The target is Protein GrpE from Eubacteriales.

Target sequence: MIEIEEVKAPEETEEVPEETTPETAETPEAPEEPAAPEPEGSAPEEEPAAPAKEKKGFFGKGKADKADKALKEAEAKLDEAEARLDEAKDRIQRQMAEFDNYRKRTEKEKAASFDLGARSVIEKLLPVVDSFERGLATLDEAQKEEPFETGMVQVYRQLGKILEDLDVKPIEAVGQPFNADLHNAVMHAEDEDQPENTVVQEFQKGYTFRGTVIRYSMVKVVN

Starting minibinder sequence: MSEKSRERVEMLMKLIETAFEVYLNLEEMEKNAGDPETKRHLRRLILMIIDFREALKELKEAAQ

All structures here are computer models, and the effects on binding are predicted from them rather than measured.

What happens when M11F puts an aromatic ring on the binder's first helix?

Result: The substitution is predicted to be tolerated, with little change either way. M11 only grazes target S131, whereas F11 packs against it. Elsewhere, binder T18 loses its packing with target K124, and binder D51 its salt bridge to target K89. The gain and losses may cancel, and the starting design remains the parent sequence.

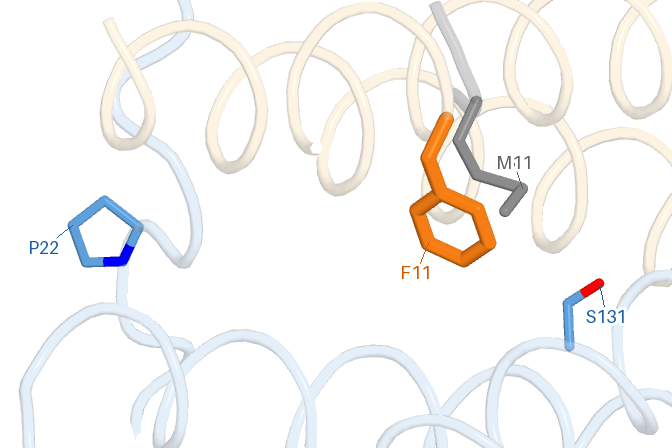
M11F near target P22 and S131, with the old side chain in gray, the new one in orange and target residues in blue. Each close-up shows one of several predicted models, with close polar atoms joined by dashes; a bond that most other predictions lack is treated as absent in the text.

How does the design fare when L59V shortens a side chain on the second helix?

Result: The predicted effect is negative. L59 sits against a largely hydrophobic patch formed by target F132, F148, G151 and M152. The variant cannot be placed reliably on the target, so we can only infer that valine is too short to fill this patch. Leucine stays.

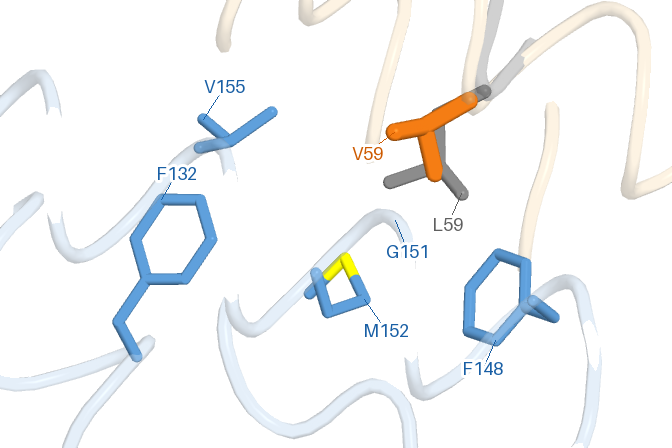
L59V with target F132, F148, G151, M152 and V155.

What if I49G removes a side chain from the middle of that helix?

Result: This variant comes out behind in the prediction. I49 makes only light contact with target L125 and I162, yet the glycine version has no dependable pose. Glycine makes helices more flexible and leaves space unfilled, so the cost may lie in the binder's own fold. I49 is retained.

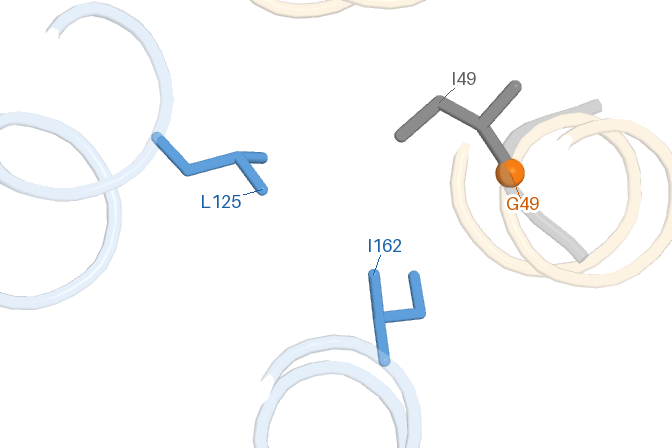
I49G laid onto the parent's pose, beside target L125 and I162.

What would you expect from L15P, which places a proline in the first helix?

Result: The substitution is predicted to be advantageous. L15 rests against target V128, S131 and F132, while P15 keeps only V128. The pose shifts, and binder L59 also loses contact with target F132. Proline can bend a helix, which might let the binder settle differently, but the contacts do not explain the gain. L15P joins the parent sequence.

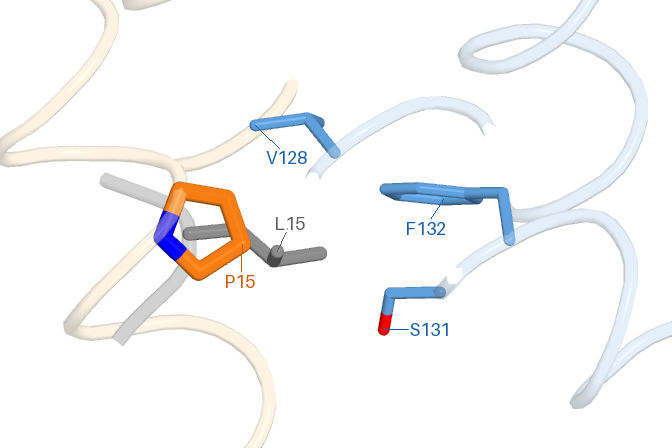
L15P with target V128, S131 and F132.

What does a positive charge do when L42K introduces it on the second helix?

Result: It is predicted to be severely damaging. L42 lies against target F114, and with lysine there the model finds no convincing arrangement. A likely reason is that leucine suits this nonpolar contact, while a charged amino group is costly to shield from water. The substitution is dropped.

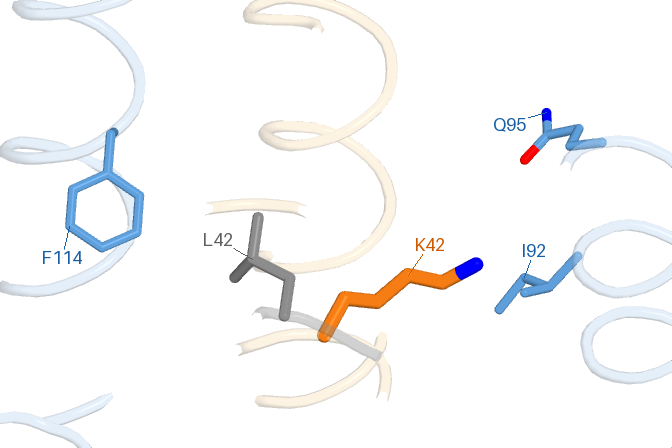
L42K superimposed on the parent's pose, with target I92, Q95 and F114.

Suppose Y23V and F52I together replace aromatic rings with smaller, branched side chains: what follows?

Result: The pair is predicted to be harmful. In the parent, Y23 contacts target L85 and A88, and F52 nestles against target V155, L159 and I162. The variant's placement is uncertain. Smaller side chains may leave these surfaces poorly covered, although this trial cannot divide the blame. Neither substitution is kept.

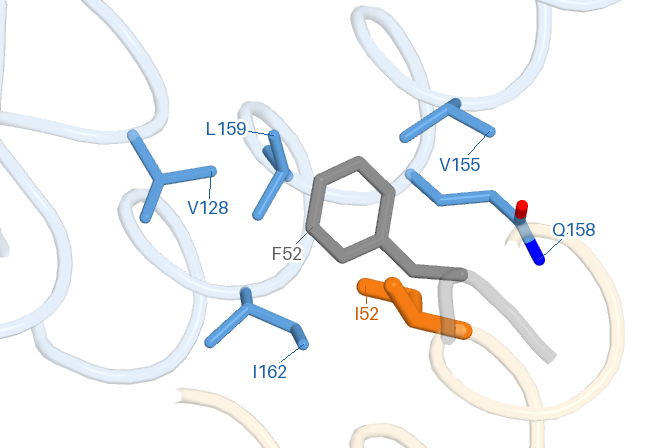
F52I with target V128, V155, Q158, L159 and I162.

How does the prediction respond when K31Q removes a charge from the first helix?

Result: The variant comes out about level. K31 has no consistent partner on the target, and Q31 merely brushes target E32 and E38. The position seems to contribute little to the interface with either polar side chain, and the parent sequence is unchanged.

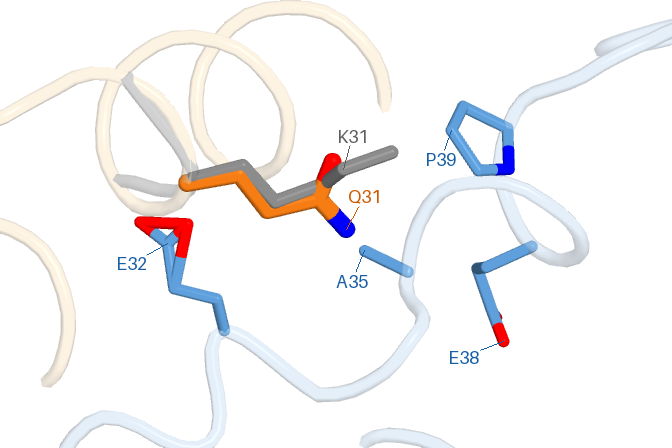
K31Q near target E32, A35, E38 and P39, with the old binder laid onto the new pose.

What about F52L on its own, which exchanges the ring for leucine?

Result: The predicted effect is negative. F52's packing with target V155, L159 and I162 gives way to a complex that cannot be modelled with confidence. This time the loss belongs to position 52 alone. Since leucine is also hydrophobic, the ring's size or flat shape probably matters, and F52 stays.

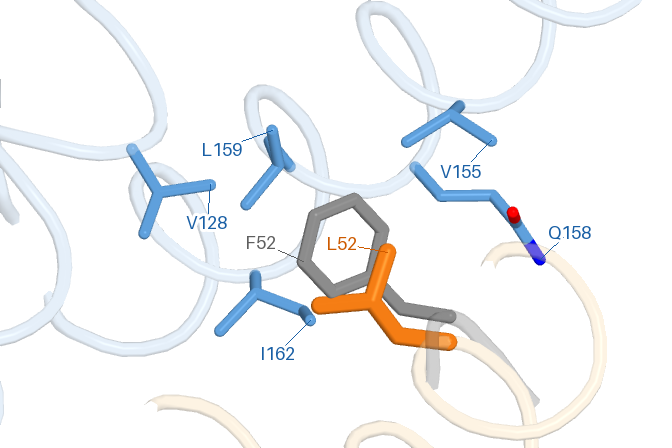
F52L among target V128, V155, Q158, L159 and I162.

What happens when L24E turns a hydrophobic residue on the first helix into an acid?

Result: This design comes out ahead in the prediction. L24 hardly reaches target R84, but E24 forms a salt bridge with it, and binder D35 gains contact with target K110. Glutamate probably helps by offering the arginine an opposite charge, which leucine cannot do. L24E is carried forward alongside L15P.

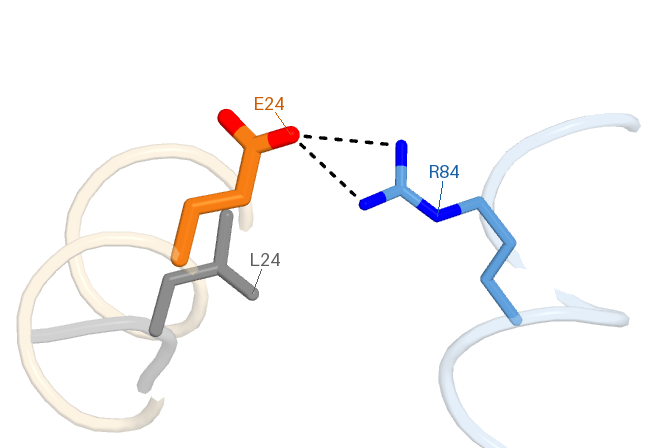
L24E beside target R84.

How does R53Y fare, with tyrosine in place of arginine on the second helix?

Result: It is predicted to be damaging. R53 forms a salt bridge with target E82 and leans on target L85. Y53 packs against both and hydrogen bonds to the backbone of target L78, but the charge pair is gone. Binder K57 also loses its packing with target E82, while binder T38 gains contact with target F114. The new contacts apparently fail to replace the salt bridge, so R53 remains.

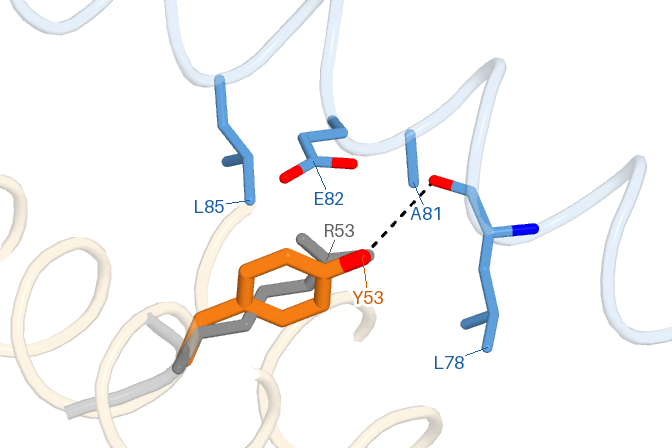
R53Y with target L78, A81, E82 and L85.

What do you expect when N25E and A55S add an acid to one helix and a hydroxyl to the other?

Result: The predicted effect is strongly positive. N25 simply rests against target K124. E25 keeps that contact, adds a salt bridge to the same lysine, hydrogen bonds to target S120 and packs against target V121. A55 only skims target V155 and Q158, whereas S55 hydrogen bonds to that glutamine. Farther away, binder R6 pairs with target D68 and binder L47 reaches target Q93 and M96, though binder D35 and R43 lose their packing with target K110 and Q95, respectively.

Both new side chains find suitable polar partners, which plausibly explains the gain, but neither can be credited separately. Both enter the parent sequence.

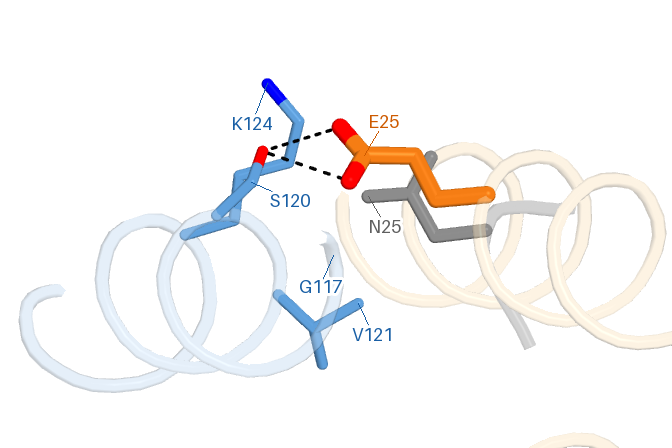
N25E with target G117, S120, V121 and K124.

What comes of E37Q, which turns an acid on the second helix into its amide?

Result: The substitution is predicted to be harmless, with no clear benefit. E37 lightly touches target R105, T106 and E109, and Q37 is similarly loose against target E107 and E109. Binder R43 regains target Q95, and binder E54 no longer sits near the like charge of target D86. Position 37 appears peripheral, and the parent sequence keeps its glutamate.

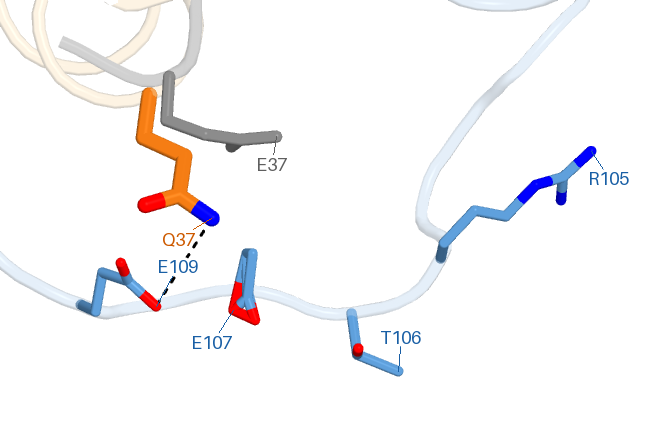
E37Q near target R105, T106, E107 and E109.

What if K57F swaps a lysine on the second helix for an aromatic ring?

Result: The variant falls behind in the prediction. K57 lies along target E82 and forms a salt bridge with it, while F57 finds no lasting partner. The pose shifts, separating binder R6 from target D68 and binder V9 and M13 from target L71. As with R53Y, removing a positive charge beside target E82 seems costly. Lysine is retained.

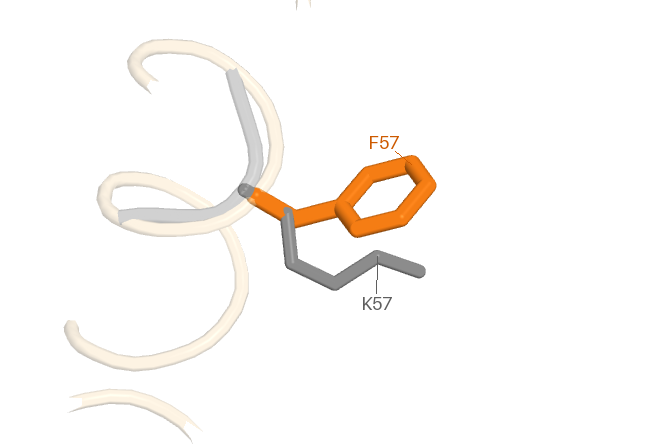
K57F with the old binder laid onto the new pose and no target residue close enough to draw.

How do P15K and V22L play out when made together on the first helix?

Result: They are predicted to be very harmful. P15 contacts target V128, and V22 fits against target V121, K124 and L125. No trustworthy pose emerges for the variant. Lysine may bring charge onto a nonpolar surface, the loss of proline may reshape the helix, or leucine may crowd its site, and this trial cannot tell these apart. Both substitutions are discarded.

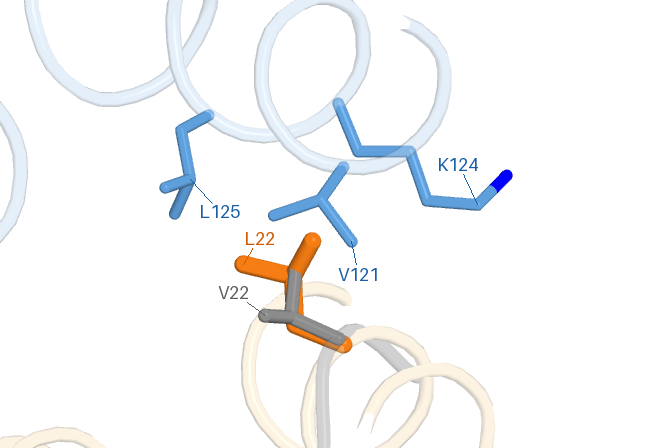
V22L laid onto the parent's pose, with target V121, K124 and L125.

What is the effect of L45I and L47V, which keep both positions hydrophobic but change their branching?

Result: The design comes out far behind in the prediction, and its pose is different. L45 contacts target D165 and L166, whereas I45 meets target A118 and V121. L47 spans target K89, I92, Q93 and M96, but V47 holds no steady contact. Side chains that branch next to the backbone suit helices less well and pack differently, so either substitution could be responsible. Both leucines stay.

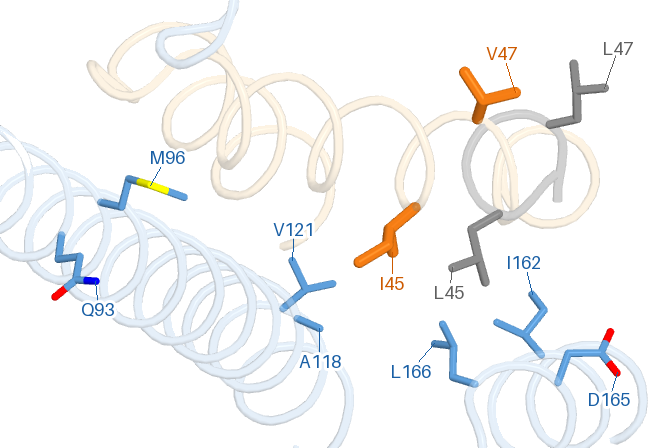
L45I and L47V with target Q93, M96, A118, V121, I162, D165 and L166.

And what of I46L, which changes a side chain's shape while keeping its size?

Result: The predicted effect is negative. I46 packs against target I92, while L46 has no stable target contact and the binder adopts another pose. This suggests that the site depends on a particular shape as well as on hydrophobicity. The parent sequence keeps I46.

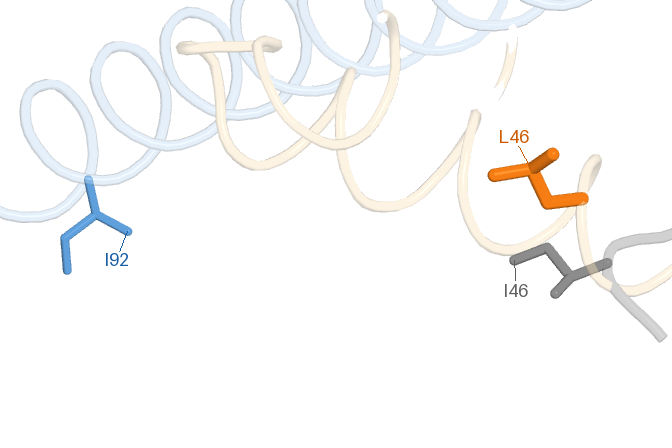
I46L beside target I92.

The best design overall carries L15P, L24E, N25E and A55S. It comes out far ahead of the starting design in the prediction, and its interface is modelled with confidence.

Final sequence: MSEKSRERVEMLMKPIETAFEVYEELEEMEKNAGDPETKRHLRRLILMIIDFRESLKELKEAAQ

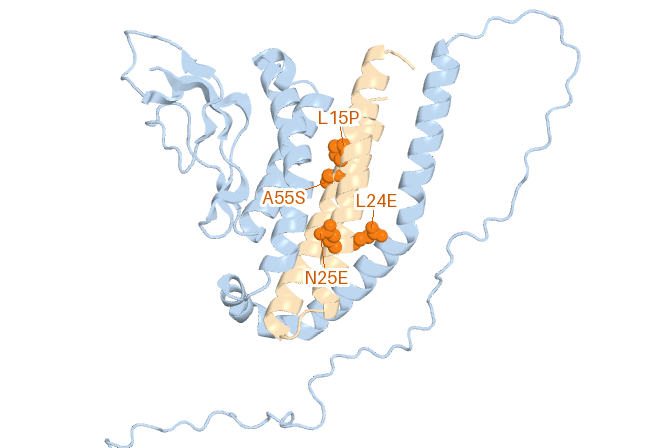
The final complex, with the target in pale blue, the binder in pale orange and the side chains that differ from the start as orange spheres.

What, then, does this target want from a binder? The predictions favor closely fitted hydrophobic side chains on the second helix: binder L42 against target F114, binder I46 against target I92, the ring of binder F52 against target V155, L159 and I162, and binder L59 against target F148 and M152. They also favor keeping binder I49 and the L45 and L47 pair. On the first helix, proline is preferred to leucine at position 15, for reasons that remain unclear.

Around this packing, the predictions favor complementary polar groups. Binder R53 and K57 supply positive charge for target E82, and binder E24 supplies negative charge for target R84. Binder E25 and S55, tested only together, meet target K124 and Q158, respectively.

The substitutions tried at binder positions 11, 31 and 37 make little predicted difference. The changes to avoid, on this computed evidence, are lysine at 42, glycine at 49, smaller side chains at 52 or 59, and aromatic rings in place of the charges at 53 or 57. P15K combined with V22L is also disfavored, as are the seemingly conservative hydrophobic swaps tried at positions 45 to 47.